The target is a putative gamma-glutamylcyclotransferase from Rhodospirillales. Its site combines helical surfaces rich in alanine and larger hydrophobic side chains with loops bearing polar and acidic groups.

Target sequence: MLLFAFGTLMDADVRALVLGRASPDAEARPAILPDHRRLRVAGEVYPAVVPDPGGAVAGLLLPLRSPHERERVQYFEGLHQILRGHTVRCRRDGPVTALVCASADTVQVGTEPWSFAAWRARHKAVYLSATAAYMAGFGRVGVREALAGWAGAFAAVPPGGSASAGG

The starting design is a helical minibinder of 82 residues: MALFAGMSPAERTAKRRRILLLLALHELNEQMNAAGIPPEDRARMKAELRAAKERIPDGPEFKDRLNAARRRLIEEWERRNR

Folding the sequences together gives this model.
């Protein structure tokens, strides 16, 4: 089973947290998702793809080695982004079917193009920490319960602002 | 608590509000499926819930007011379409 990564899963450290194993760039293959555009999700640091006839999104084809890894990716994508089959183009293999993370209409996609390099430079460190904490719940709590717990934890953190090395 | 490292109080509040909206939209979708609400009404109701989130100030009542707005949207649709 192949996954087409167009966002934060293009980063090998994010992939390691999500898949629960090393996923080095050497096993990834460049590919193109046709007729789409990659835009930043409103208020977030990560992207979504939206239909755009004539457009193209460059990303990576990644092997998923089990149904368990697909379940981990779906947990990572949450309630409003869903893995669906789609044709992508790979230089080596031509057209192939891969899972692509499709946003539900509840996702508010912005108008700003999303840049992987900019995300990696500005947001990766905090994003990795949050991803590690979230993925620790896989197999123990569902997505809805995990998100509700985060909302409660955000409310409980006292004002005062010092960064903590905890966790 | 490490997942909050480096976030200002304003950033934490904004994230909490987005998470609560995502949970409310998920519940709204489930309620609309159960009631058989047609696509054009679903789009309007989701937009109204997003607008309600923007009108509700930050504070301890935010979650309850957002959920009350969600419930009101369902109740109003049902009353109008009975």
């Amino acid at each position: 089973m192949l996954l087409f990564a167009f966002g934060t899963l293009m980063d090998a450290d994010v992939r390691a947290l999500v898949l629960g194993r090393a996923s080095p760039d050497a096993e990834a293959r460049p590919a193109i998702l046709p007729d789409h555009r990659r835009l930043r999700v409103a208020g977030e640091v990560y992207p979504a793809v939206v239909p755009d006839p004539g457009g193209a999104v460059a990303g990576l084809l990644l092997p998923l080695r089990s149904p368990h890894e697909r379940e981990r990716v779906q947990y990572f994508e949450g309630l409003h982004q869903i893995l669906r089959g789609h044709t992508v183009r790979c230089r080596r293999d031509g057209p192939v079917t891969a899972l692509v993370c499709a946003s539900a209409d509840t996702v508010q996609v912005g108008t700003e193009p999303w840049s992987f390099a900019a995300w990696r430079a500005r947001h990766k460190a905090v994003y990795l920490s949050a991803t590690a904490a979230y993925m620790a719940g896989f197999g123990r709590v569902g997505v809805r319960e995990a998100l509700a717990g985060w909302a409660g934890a955000f409310a409980a953190v006292p004002p005062g602002g010092s960064a903590s090395a905890g966790g | 608590m490490a997942l909050f490292a480096g976030m200002s109080p304003a950033e934490r509040t904004a994230k909490r509000r987005r998470i609560l909206l995502l949970l409310a939209l998920h519940e709204l979708n489930e309620q609309m499926n159960a009631a058989g609400i047609p696509p054009e009404d679903r789009a309007r109701m989701k937009a109204e819930l997003r607008a309600a989130k923007e009108r509700i100030p930050d504070g301890p009542e935010f979650k309850d007011r957002l959920n009350a707005a969600r419930r009101r949207l369902i109740e109003e649709w049902e009353r109008r379409n009975r």

All structures and binding effects here are computed predictions, plausible but unmeasured. Substitutions always refer to the binder.

The first variant, Phe4→Leu with Arg16→Phe, ranks worse than the starting design. Phe4, in helix 1, packed against target Phe154 and Val157, while Arg16, in helix 2, hydrogen-bonded to the backbone of target Ala151. Leucine offers less surface and phenylalanine cannot donate that bond, but the variant has no reliable pose to confirm either explanation.

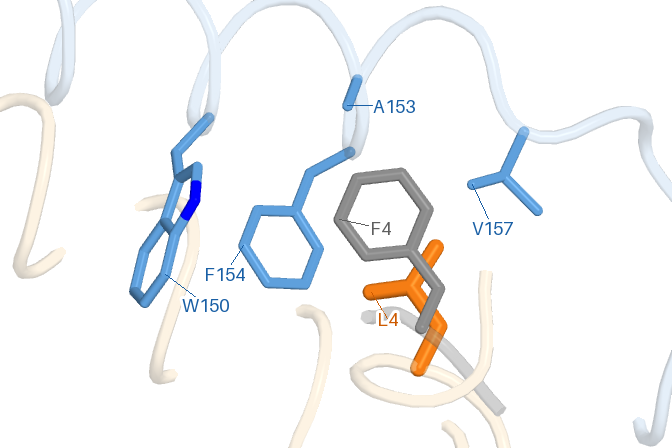
Phe4→Leu near target Phe154 and Val157, with the old side chain gray, the new one orange and target residues blue. Throughout, dashed lines are the polar contacts of just the one model drawn; the discussion ignores those that don't recur across predictions.

Combining Met1→Ser, Phe4→Met, Arg16→Ser and Lys53→Ala greatly outperforms the start in silico, and all four are carried forward. The binder shifts, and Met4 packs against target Ala153 and Phe154 while forming backbone hydrogen bonds with target Gly160 and Gly161. Ser16 keeps arginine's contacts with a much smaller side chain. Ser1 only grazes the target and Ala53 makes no lasting contact, so positions 4 and 16 seem the likelier contributors.

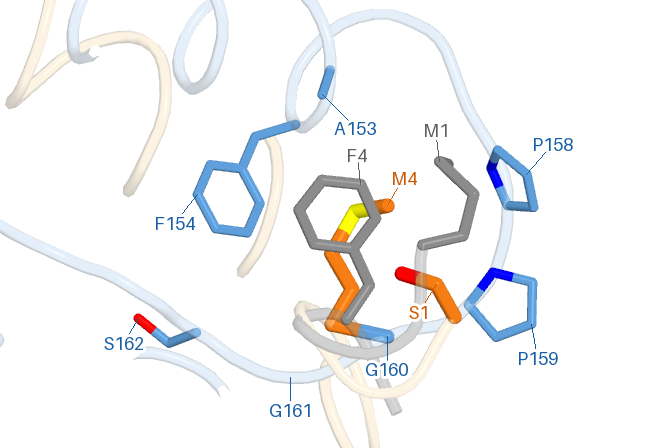
Phe4→Met and Met1→Ser beside target Ala153, Phe154 and Pro158 through Ser162.

With Ser1→Met, Met7→Thr, Arg12→Val and Leu23→Trp, binding is predicted to be far worse than for the best design so far. Met7 and Arg12 both lay against target Phe154, and Leu23 fitted against target Arg144, Leu147 and Ala148. No dependable pose emerges, but shorter side chains may uncover the phenylalanine, and tryptophan may be too bulky.

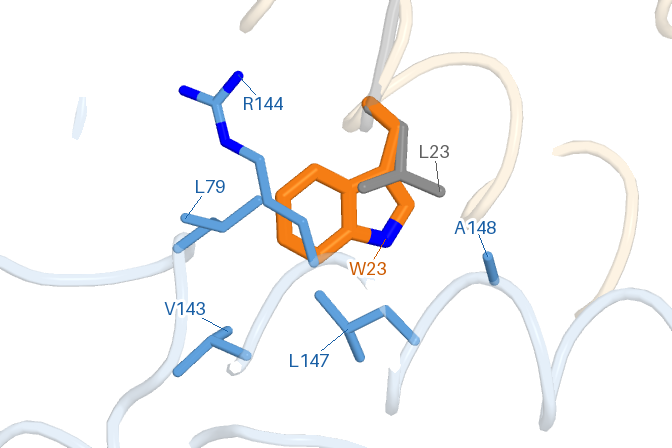
Leu23→Trp, laid onto the earlier pose, near target Arg144, Leu147 and Ala148.

The pair Ala5→Ile and Ile19→Val is strongly disfavored by the calculation. In helix 2, Ile19 reached target Leu147, Trp150, Ala151 and Phe154. Valine, one carbon smaller, loses the aromatic partners, which plausibly loosens the packing. Position 5 also gives up its backbone hydrogen bond to target Gly160, so the cost may be shared.

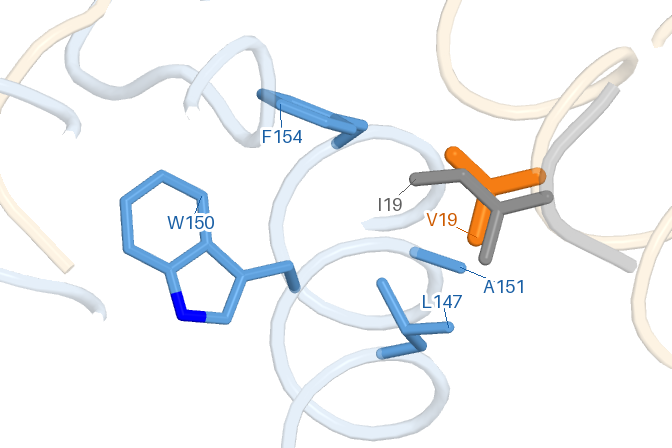
Ile19→Val among target Leu147, Trp150, Ala151 and Phe154.

Leu3→Gln together with Met7→Gln underperforms in silico. Leu3 rested on target Ala130, Ala133 and Trp150, and the binder's loop residue Met7 on target Phe154. Both glutamines merely brush the target, suggesting that polar amides suit this hydrophobic patch poorly.

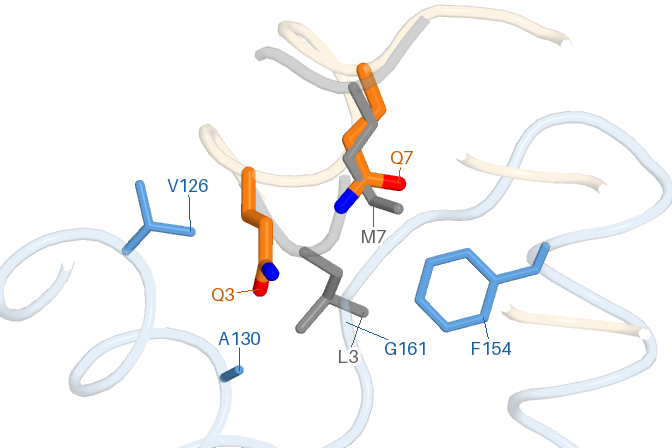
Leu3→Gln and Met7→Gln near target Val126, Ala130 and Phe154, with the old binder laid onto the new pose.

A variant carrying Asn33→Asp, Ile37→Val and Lys46→Arg is predicted to stabilize the complex and becomes the best design so far. In helix 3, Arg46 preserves lysine's salt bridge to target Asp105 and adds packing against it, perhaps through its broad guanidinium group. Positions 33 and 37 have no persistent target contact, though indirect effects remain possible.

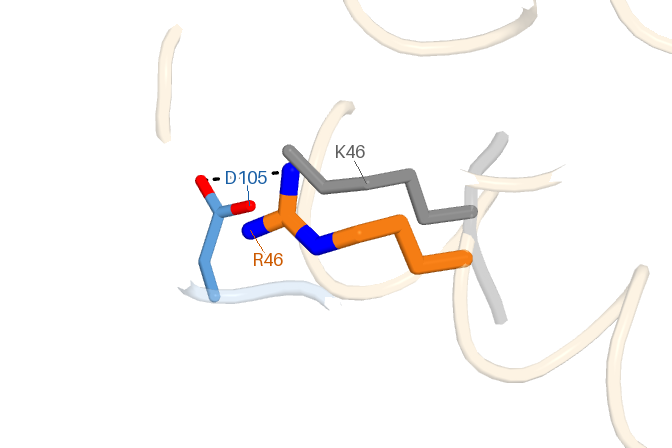
Lys46→Arg beside target Asp105.

Pairing Ile19→Val with Glu30→Arg ranks far worse. Val19 retains only target Leu147, while Arg30 replaces a salt bridge to target Arg144 with a positive charge that probably repels it. The pose moves, and binder Met4, Met7 and Arg12 all leave target Phe154.

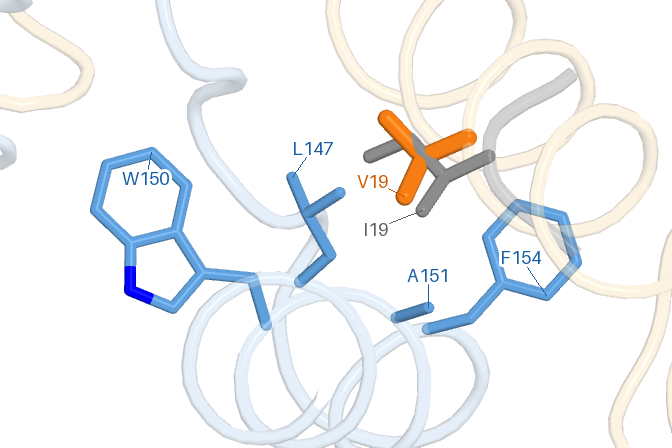
Ile19→Val with target Leu147, Trp150, Ala151 and Phe154.

Together, Gly6→Lys, Met7→Ile, Arg12→Gln and Leu23→Phe are predicted to destabilize the complex severely. The binder cannot be placed with confidence. Gly6 had no steady partner, so suspicion again falls on disturbed packing around target Phe154 and on an aromatic ring crowding the space that binder Leu23 filled.

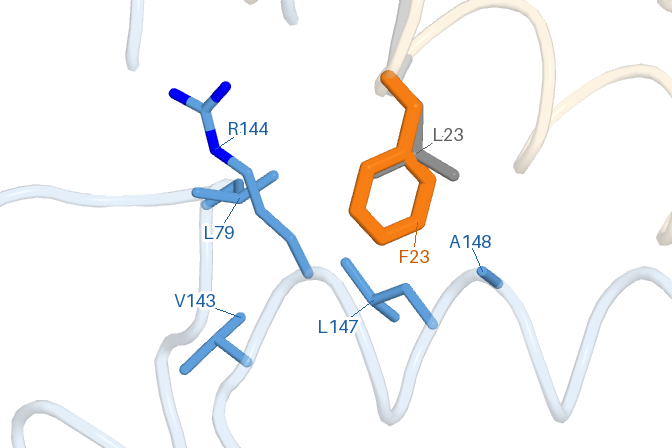
Leu23→Phe, laid onto the earlier pose, near target Arg144, Leu147 and Ala148.

Ile19→Asp with Arg50→Ala underperforms by a wide margin in silico. No trustworthy pose results. Aspartate would bury a charge among the target's hydrophobic side chains, probably at high cost. Alanine, in helix 3, cannot reproduce Arg50's hydrogen bond to the backbone of target Thr106 or its reach to target Gln108.

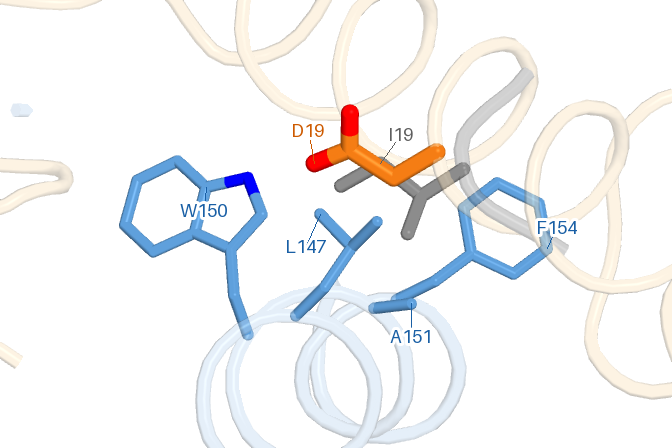
Ile19→Asp among target Leu147, Trp150, Ala151 and Phe154.

The set Ser1→Met, Ala5→Pro, Asp33→Asn and Arg46→Lys is predicted to bind worse. In a shifted pose, Met1 settles on target Gly149, Trp150 and Ala153, while binder Leu3 leaves target Ala130 and Trp150, apparently a poor exchange. Lys46 keeps the salt bridge to target Asp105 without the extra packing.

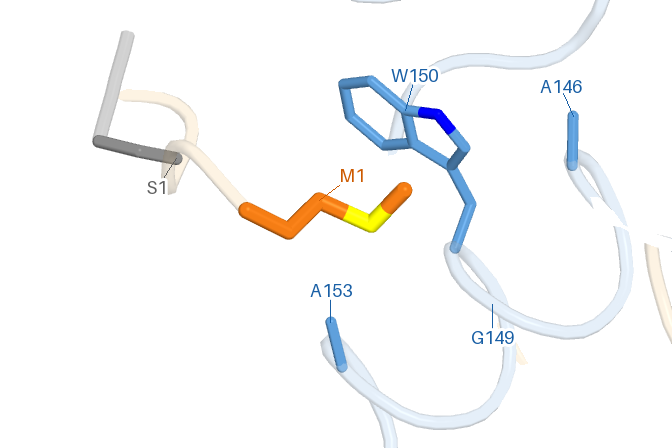
Ser1→Met near target Gly149, Trp150 and Ala153, with the old binder laid onto the new pose.

Introducing Leu3→Val, Gly6→Ser, Arg18→Ser and Arg46→Lys leaves the ranking essentially unchanged, and the variant is not kept. Val3 trades target Trp150 for target Val126 and Phe154, Ser6 skims the surface, and Lys46 retains its salt bridge. Ser18 loses arginine's backbone hydrogen bond to target Gly43 and salt bridge to target Glu44, so those are either dispensable or compensated here.

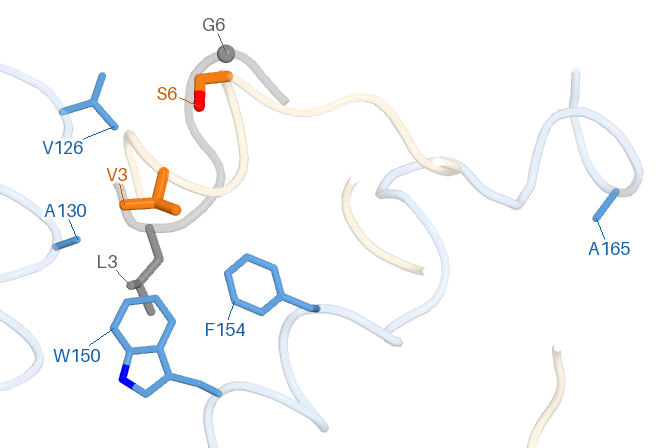
Leu3→Val and Gly6→Ser near target Val126, Ala130, Trp150 and Phe154.

Arg18→Gln plus Asn29→Gly is heavily disfavored by the calculation. Gln18 hardly reaches target Glu44, Gly29 loses the hydrogen bond to target Asp105, and binder His26 loses its hydrogen bonds to target Leu79 and Thr106. Because removing Arg18 was tolerated in the previous variant, glycine is the stronger suspect, and its flexibility may also loosen helix 2.

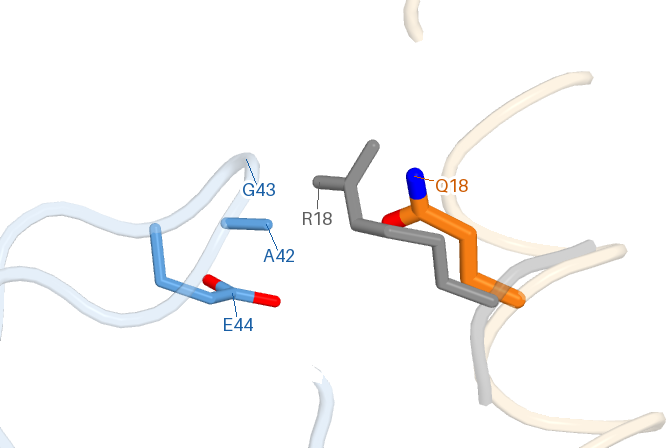
Arg18→Gln beside target Ala42, Gly43 and Glu44.

The variant with Ala2→Tyr, Ser16→Val, Arg18→Leu and Arg46→His ranks far worse. Its pose is uncertain, but lost polar contacts offer an explanation. Valine lacks the hydroxyl that bonded to target Ala151, leucine cannot pair with target Glu44, and histidine, shorter than arginine and mostly neutral, is a doubtful partner for target Asp105.

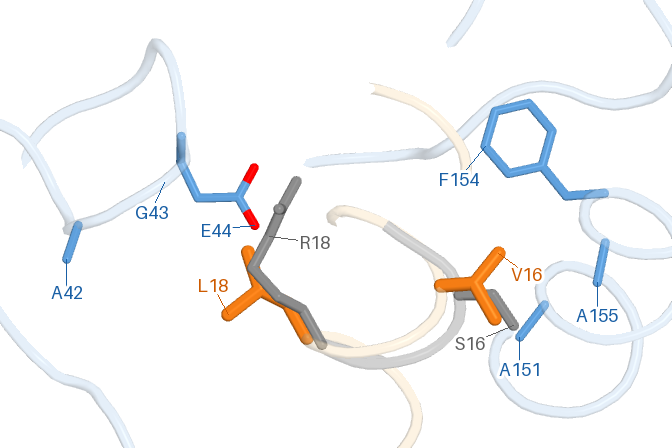
Ser16→Val and Arg18→Leu near target Gly43, Glu44, Ala151 and Phe154.

With Leu3→Phe, Met7→Leu, Thr13→Val and Ile19→Tyr, the design is predicted to bind much worse. The binder relocates: Tyr19 now meets target Ile32, Cys90 and Arg91, Phe3 meets target Asp93 and Gly94, and positions 7 and 13 lose touch. Tyrosine may simply be too large for the space isoleucine occupied.

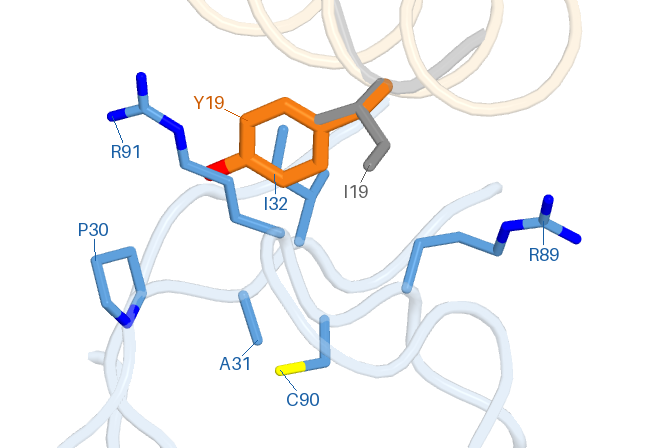
Ile19→Tyr near target Ile32, Cys90 and Arg91, with the old binder laid onto the new pose.

Leu3→Phe with Glu54→Arg outperforms the best design so far in silico and is kept. Phe3 holds leucine's contacts with target Ala130 and Trp150 and extends to target Ser129 and Phe154, plausibly because a broad ring suits this aromatic patch. Arg54 makes no lasting contact, though nearby binder Arg50 gains a hydrogen bond to the backbone of target Asp105. Either substitution may contribute, and Phe3 alone is unlikely to explain the preceding variant's relocation.

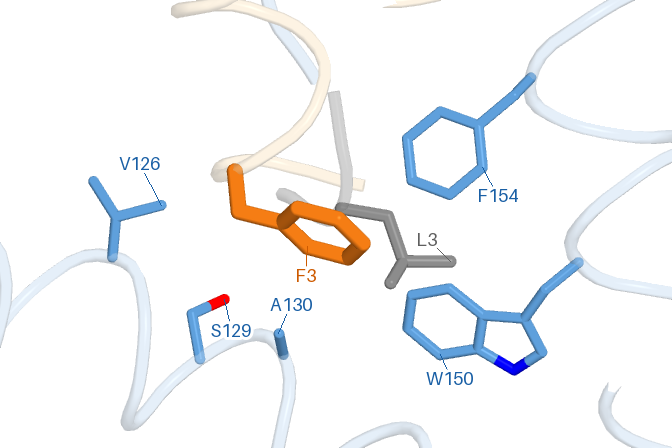
Leu3→Phe against target Ser129, Ala130, Trp150 and Phe154.

This is the best design overall, predicted to bind far better than the start. It carries Met1→Ser, Leu3→Phe, Phe4→Met, Arg16→Ser, Asn33→Asp, Ile37→Val, Lys46→Arg, Lys53→Ala and Glu54→Arg, and its interface is modelled with confidence.

Final sequence: SAFMAGMSPAERTAKSRRILLLLALHELNEQMDAAGVPPEDRARMRAELRAAARRIPDGPEFKDRLNAARRRLIEEWERRNR

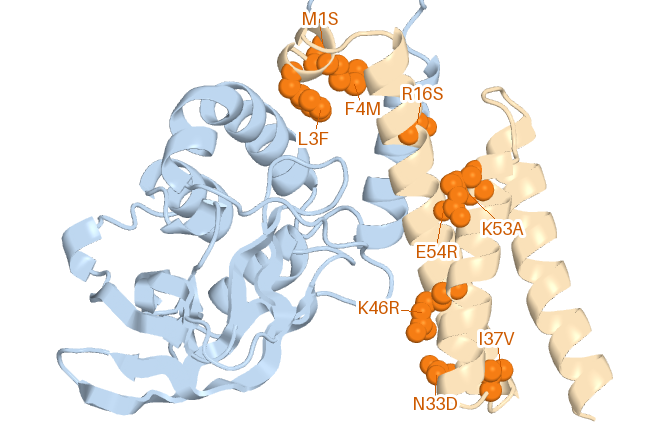
The final complex, with the target pale blue, the binder pale orange and side chains that differ from the start as orange spheres.

For this target, the predictions favor close hydrophobic packing around its Leu147, Trp150 and Phe154. The binder supplies this with phenylalanine at 3, flexible methionines at 4 and 7, the long Arg12, and medium aliphatic side chains at 19 and 23. A small hydrogen-bond donor at binder position 16 suits the backbone of target Ala151.

Around that core, the predictions favor polar partners: binder Glu27 and Glu30 for target Arg144, binder Lys15 for target Glu44, and binder His26, Asn29, Arg46 and Arg50 for the target loop bearing Asp105 and Thr106. Binder Arg18 appears more negotiable.

Since substitutions always came in groups, each positional rule is an inference. With that caution, the calculations argue against shrinking, enlarging or charging binder Ile19, and against aromatics at 23, glutamines at 3 and 7, hydrophobic side chains at 16, glycine at 29 and positive charge at 30.